Interviewer: The target is a YtkA-like domain-containing protein from Alphaproteobacteria: MELDLSTTRPSSFKKFIVSVNSSLTPIAINKIHSWEIRVKTPDGRPVNDATITIIGGMPMHQHGMPTAPRVTKNLGQGRYLLEGMKFSMTGWWELIVQIDAGSFQDNVTFNLMLR

The starting nanobody, numbered sequentially along its chain, is: EVQLLESGGGLVQAGDSLRLSCAASGRTFSLFSMGWFRQAPGKEREFVAAIDFHRGSTYYADSVKGRFTISRDNAKNTVYLQMNSLKPEDTAIYYCAATRLVWYRDLIQPEEYEYWGQGTQVTVSS

Folding the sequences together gives this model.
């Protein structure tokens, strides 16, 4: 099964549409950088009151990221600045985004293949 | 916030089985990986078993592998530990714990768990 490398995906229970964007293109190994996360409802309205948790790791190696990235700014319009991203090696990474927006909670996984 | 309550402990004979339950309340249970840890008197809390929220992968300490089975029921917000072929060395307080992490190397570390139950005593007589 091929990995889905999409950077915009619906969350697992369809509560949100989530987009991610790295400040580094291409992503360099062992370089701290930031991402922007955008959260919308399925009908396209921004979600401005989310608490977002990031769990990154390599499924084949069963370890996480070398850092603990976190949202440091609410940028408005459903956008969140995620700082402290760092990837320690090449290969397949998963980025699990958990979203808590009050009465709705969901998650979504993004795949990265780093070379 | 998540609150955890273990049940199902007791006094049993070596070779018996017990099933522990851990009922969760509060925030969405399905967003948490769950672990069981145990602590015998005078010893540090040690990893027993875990089940991740991401793929439902299960992990076991070598001392319980093949005898214990962890499972979860997200509809009931409950995680279980089926303990078969119990031995006196399994005697301990058993704790249920929850974390947002998913990777084996994190799930075996008690320090990575954010929420803990109060524990349930399991005593296995010879």
């Amino acid at each position: 099964m091929e990995l889905d490398l999409s950077t915009t995906r619906p969350s697992s229970f369809k509560k949100f549409i989530v987009s991610v964007n790295s400040s580094l293109t291409p992503i360099a190994i062992n370089k701290i950088h930031s991402w922007e996360i955008r959260v919308k409802t399925p009908d396209g309205r921004p979600v401005n009151d989310a608490t977002i948790t990031i769990i990154g790791g390599m499924p084949m190696h069963q370890h996480g990221m070398p850092t603990a990235p976190r949202v440091t700014k609410n940028l408005g319009q459903g956008r969140y600045l995620l700082e402290g991203m760092k990837f320690s090696m090449t290969g397949w990474w998963e980025l699990i985004v958990q979203i808590d927006a009050g009465s709705f909670q969901d998650n979504v996984t993004f795949n990265l293949m780093l070379r | 916030e998540v609150q955890l309550l273990e049940s199902g402990g007791g006094l049993v004979q070596a070779g018996d089985s017990l099933r522990l339950s851990c009922a969760a309340s509060g925030r969405t249970f399905s967003l948490f990986s769950m672990g069981w840890f145990r602590q015998a008197p005078g010893k540090e809390r040690e990893f027993v078993a875990a089940i991740d929220f991401h793929r439902g992968s299960t992990y076991y300490a070598d001392s319980v592998k093949g005898r214990f089975t962890i499972s979860r029921d997200n509809a009931k917000n409950t995680v279980y530990l089926q303990m078969n072929s119990l031995k006196p060395e399994d005697t301990a307080i058993y704790y249920c714990a929850a974390t947002r992490l998913v990777w084996y190397r994190d799930l075996i570390q008690p320090e990575e768990y954010e929420y803990w139950g109060q524990g349930t005593q399991v005593t296995v007589s010879s």

Designer: All the structures and outcomes here are a model's predictions, plausible but never confirmed by measurement.

Interviewer: The first step makes two changes in the binder's CDR2, R55→Y and Y59→L. What happens?

Designer: The pair underperforms badly in silico, so the start remains the working design. R55 forms a salt bridge with target E94, and Y59 a hydrogen bond with target Q62. The variant has no reliable pose, and either loss could be responsible.

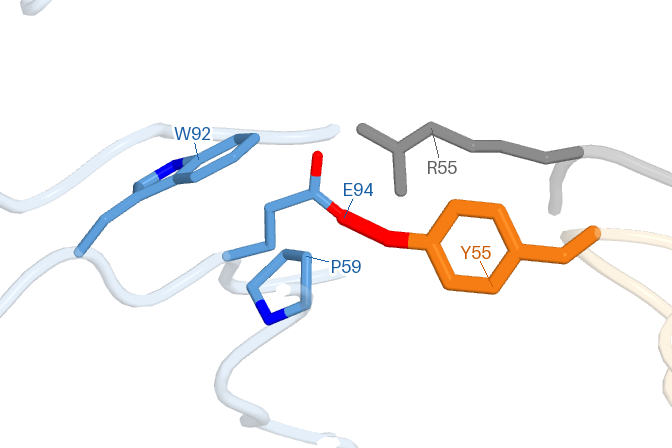
R55→Y near target P59, W92 and E94, with the old side chain gray, the new one orange and target residues blue. The close-ups each come from a single predicted structure, whose polar contacts are dashed; the discussion ignores those that don't recur across predictions.

Interviewer: What about V102→Q in CDR3?

Designer: It ranks lower and is dropped. Valine rests against target I96, a greasy surface that probably suits a polar amide less well, though the model cannot place this variant confidently.

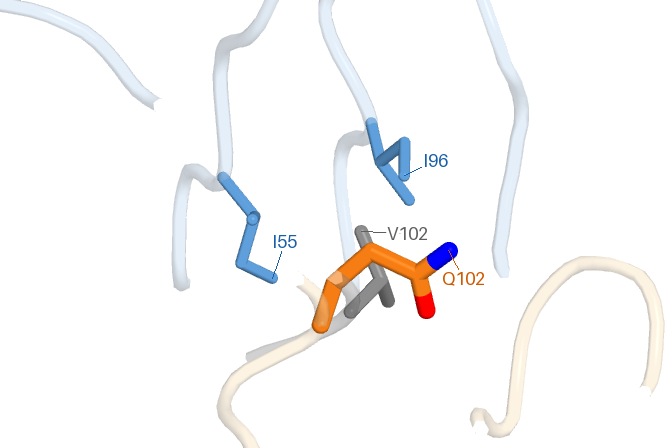
V102→Q beside target I55 and I96.

Interviewer: And L31→W in CDR1?

Designer: That outperforms the start by a wide margin in silico and becomes the working design. Leucine touches target N107 and makes a backbone hydrogen bond to target Q98. Tryptophan gives those up but lies across target Q98, I99, D100, Q105 and D106. Its broad ring seems to cover strand surface that leucine cannot reach.

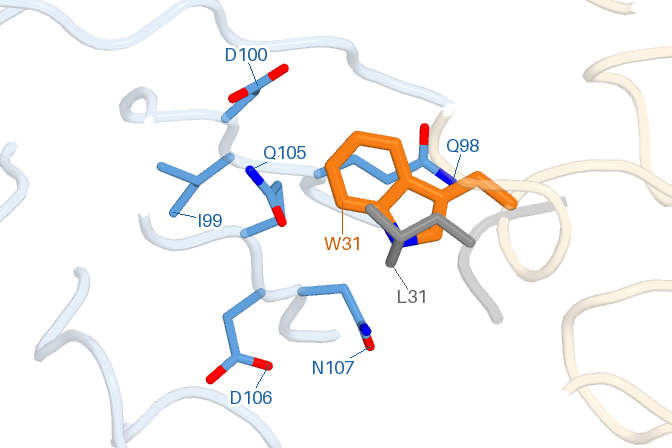
L31→W with target Q98, I99, D100 and Q105 to N107.

Interviewer: How does R100→L in CDR3 fare?

Designer: It ranks far lower, so arginine stays. Arginine only grazes target T53 and I55, and leucine only grazes target I55 and Q98, so the contacts don't explain the drop.

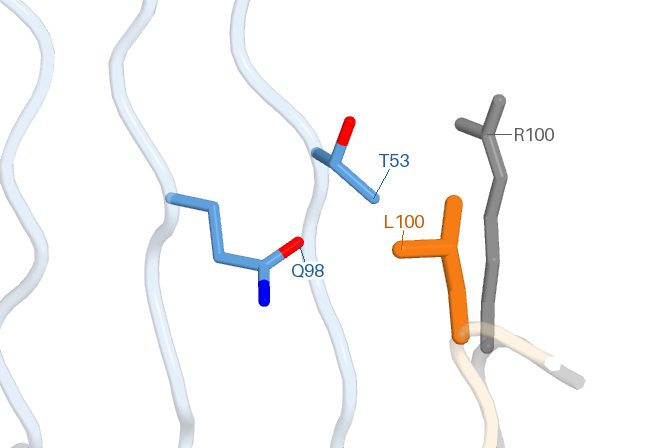
R100→L near target T53 and Q98.

Interviewer: What does W31→I do?

Designer: It underperforms heavily in silico, with no dependable pose. A short, branched side chain presumably cannot replace the ring's spread over the two target strands. W31 is kept.

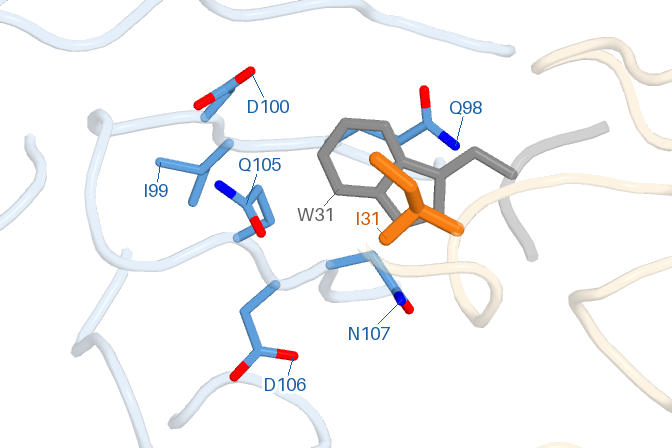
W31→I with target Q98, I99, D100 and Q105 to N107.

Interviewer: Suppose CDR3 takes W103→S and Y104→D together.

Designer: The variant ranks much lower and is discarded. W103 hydrogen-bonds to the backbone of target G56 and covers target G56, G57, P59 and Q62 to G64, while Y104 holds target Q62. Glycines leave backbone exposed for a flat ring to lie on. With both rings gone, no convincing pose emerges, and the two effects can't be separated.

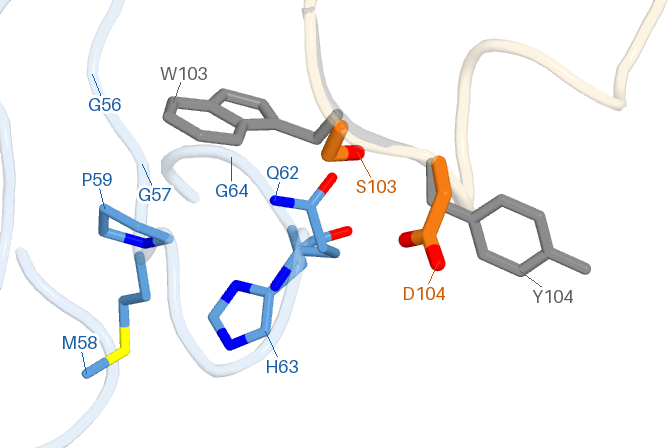
W103→S and Y104→D, laid onto the earlier design's pose, with target G56 to P59 and Q62 to G64.

Interviewer: And Y104→F alone?

Designer: It ranks about level, and tyrosine stays. Both residues lean on target Q62 and bond to it through the backbone, so the hydroxyl appears dispensable.

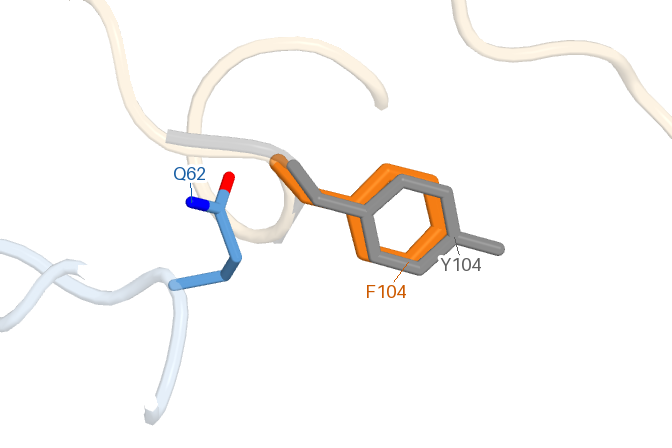
Y104→F beside target Q62.

Interviewer: The next step combines F53→W in CDR2 with D106→E in CDR3.

Designer: Together they rank higher and give the new working design. F53 by now only skims the target, whereas W53 settles on target I96, Q98 and N107. The longer E106 hydrogen-bonds to the backbone of target G64, which aspartate merely brushes.

Elsewhere, binder R27 gains a bond to the backbone of target G102, W31 gains a backbone bond to target Q98, and R100 meets target T53. Binder H54 loses its hold on target E94 and T109. Extra reach may help at both changed positions, but neither is tested alone.

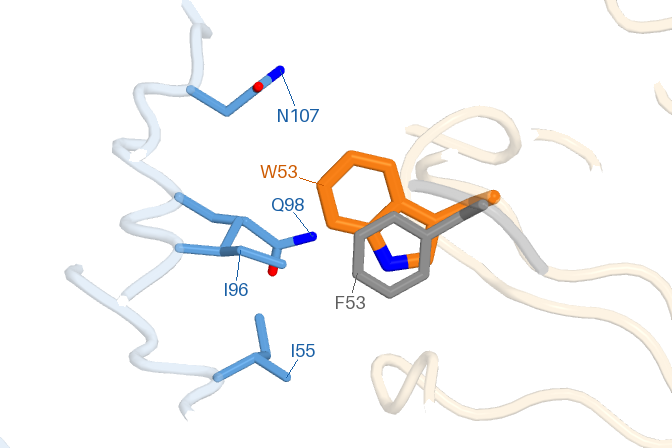
F53→W with target I55, I96, Q98 and N107.

Interviewer: What comes of W31→T?

Designer: It ranks far below the working design and is set aside. Threonine keeps the backbone bond to target Q98 but none of the ring's packing, and binder R100 slips off target T53. Binder H54 regains its bond to target E94, evidently too little to compensate.

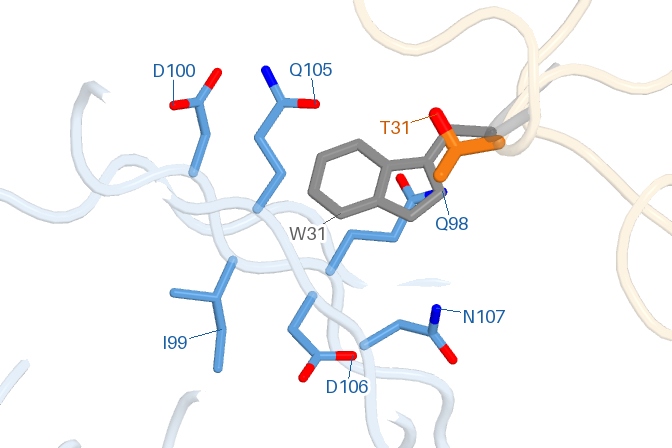
W31→T with target Q98, I99, D100 and Q105 to N107.

Interviewer: How does R100→L do in this design?

Designer: Again it underperforms sharply in silico and is rejected. Here arginine lies against target T53 and hydrogen-bonds to target Q98, while leucine makes only glancing contact. Binder R27, W31 and E106 each lose a hydrogen bond too, although H54 recovers one. Arginine may help seat the wider interface.

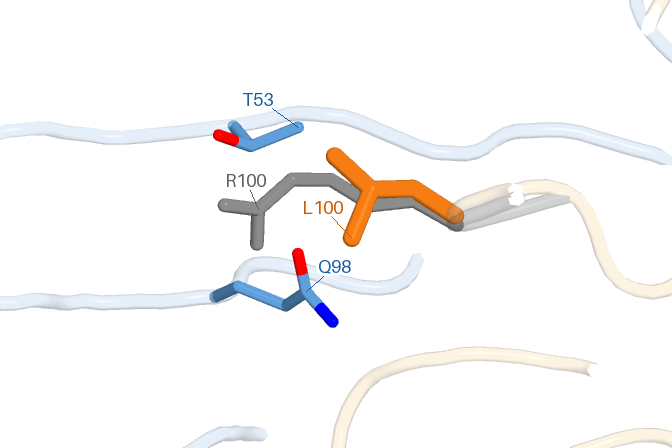
R100→L near target T53 and Q98.

Interviewer: What about W31→L with W103→S?

Designer: That ranks much lower, so both tryptophans remain. Leucine hardly reaches target Q98 and N107, and serine keeps only target Q62 and H63. Binder Y104 and E106 also lose their hydrogen bonds. Two broad contact patches shrink at once, so each one's share is unclear.

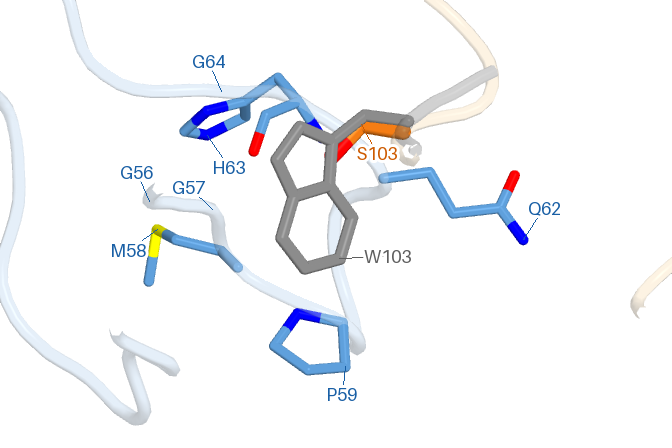
W103→S with target G56 to P59 and Q62 to G64.

Interviewer: And W103→Y?

Designer: Tyrosine outperforms tryptophan in silico and enters the working design. It gives up the bond to target G56 and the contact with target P59, but still covers target G56, G57, Q62 to G64 and E94, and now hydrogen-bonds to E94. Binder R55 picks up target P59, and E106 rests on target H63. The likely benefit is a flat ring that also offers the carboxylate a hydroxyl.

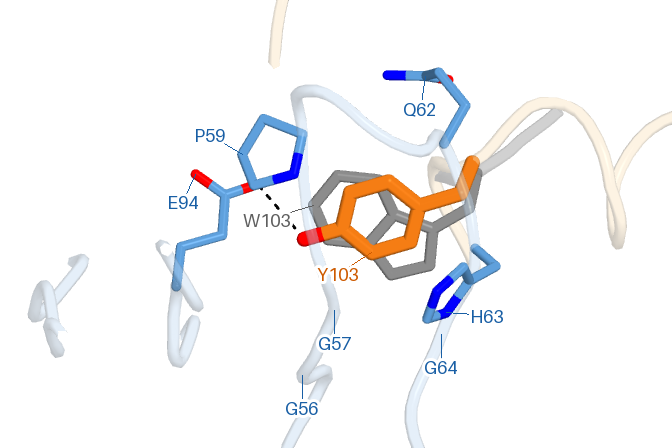
W103→Y with target G56, G57, P59, Q62 to G64 and E94.

Interviewer: What happens with R100→M?

Designer: It ranks lower and isn't adopted. Methionine still touches target T53 but loses target I55 and the hydrogen bond to target Q98. Binder R27's salt bridge with target D100 goes too, as does W31's backbone bond. A long, flexible chain seems insufficient without arginine's charged, hydrogen-bonding tip.

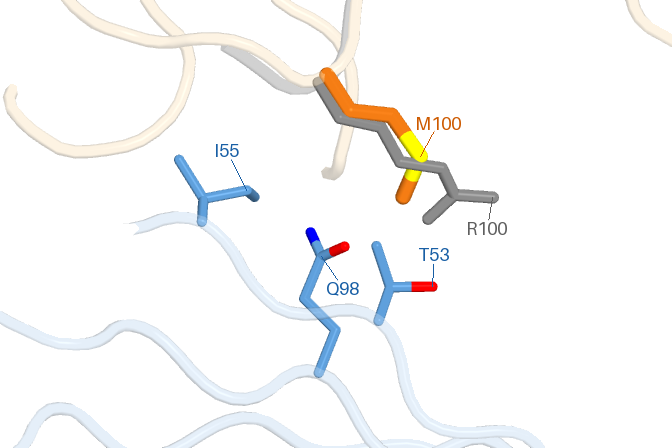
R100→M near target T53, I55 and Q98.

Interviewer: How does W31→I compare now?

Designer: It underperforms in silico, so W31 stays. This time there is a pose, in which isoleucine retains target Q98, backbone bond included, but misses target I99, D100, Q105 and D106. That again points to the ring's breadth.

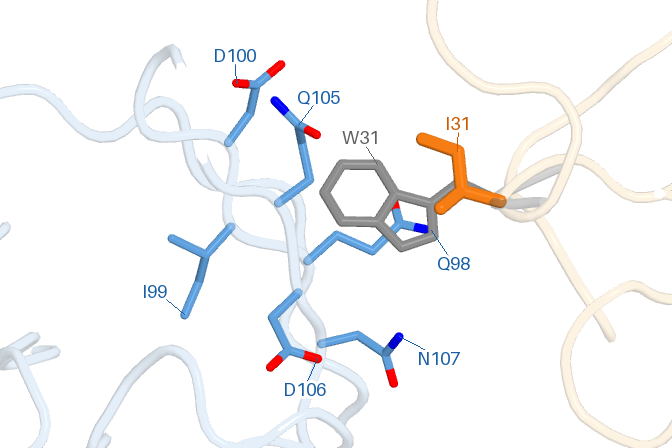
W31→I with target Q98, I99, D100 and Q105 to N107.

Interviewer: What of H54→N in CDR2?

Designer: The ranking is essentially unchanged, and histidine is retained. It rests on target I96, whereas asparagine just brushes target I96 and E94, so that contact probably contributes little.

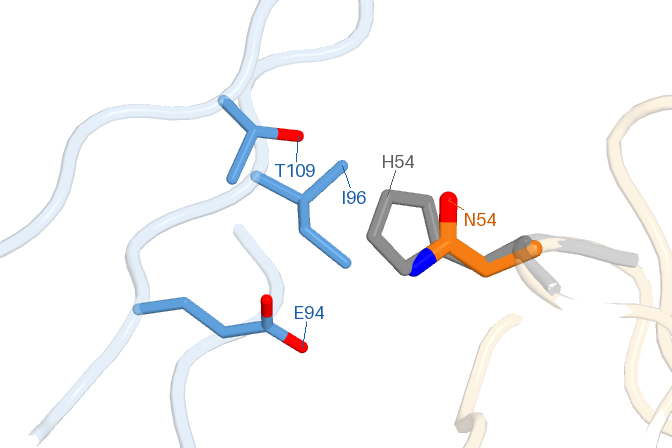
H54→N near target E94, I96 and T109.

Interviewer: And W53→G together with Y103→L?

Designer: They underperform severely in silico and are not carried forward. Glycine has no side chain to lay on target I96, Q98 and N107, and leucine has neither a flat ring nor a hydroxyl for target E94. With no trustworthy pose, the loss can't be assigned to either change.

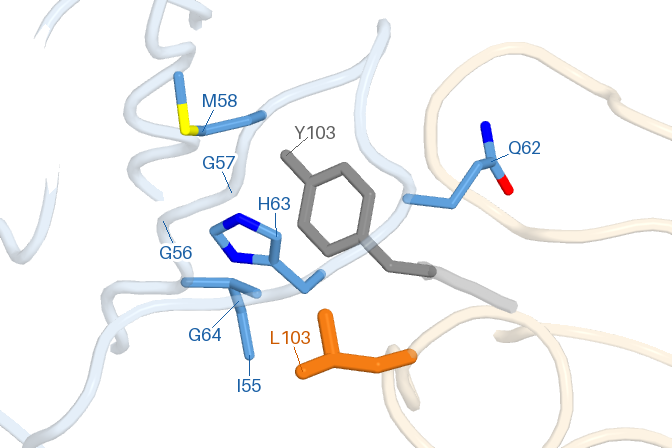
Y103→L with target I55 to M58 and Q62 to G64.

Interviewer: Which design comes out best overall?

Designer: The one carrying L31→W, F53→W, W103→Y and D106→E. It ranks far higher than the start, and its predicted interface is confident.

Its sequence is: EVQLLESGGGLVQAGDSLRLSCAASGRTFSWFSMGWFRQAPGKEREFVAAIDWHRGSTYYADSVKGRFTISRDNAKNTVYLQMNSLKPEDTAIYYCAATRLVYYRELIQPEEYEYWGQGTQVTVSS

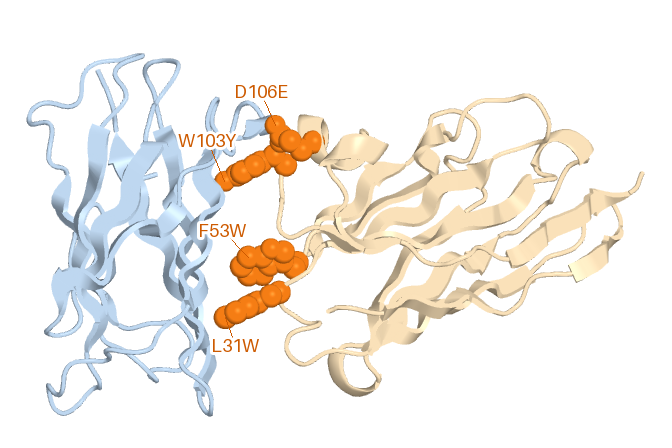
The final complex, with the target pale blue, the binder pale orange and side chains that differ from the start as orange spheres.

Interviewer: So what does this target want from a binder?

Designer: The predictions favor broad aromatic side chains lying on its strands, with polar contacts around them. Binder position 31 does best with tryptophan, spanning target Q98 to D100, Q105 and D106. At 103, tyrosine is preferred, covering the glycine-rich patch and bonding to target E94. Position 100 favors arginine, which reaches target T53, I55 and Q98. W53 on target I96 and E106 at target G64 are supported as a pair.

Around these, the model keeps salt bridges from binder R27 to target D100 and from R55 to target E94, plus bonds from Y59, Y104 and R105 to target Q62, though their separate worth is untested. Binder position 104 tolerates phenylalanine, and 54 asparagine.

The predictions argue against smaller side chains at 31, leucine or methionine at 100, glutamine at 102, replacing R55 and Y59 together, and combinations that strip the ring from 103.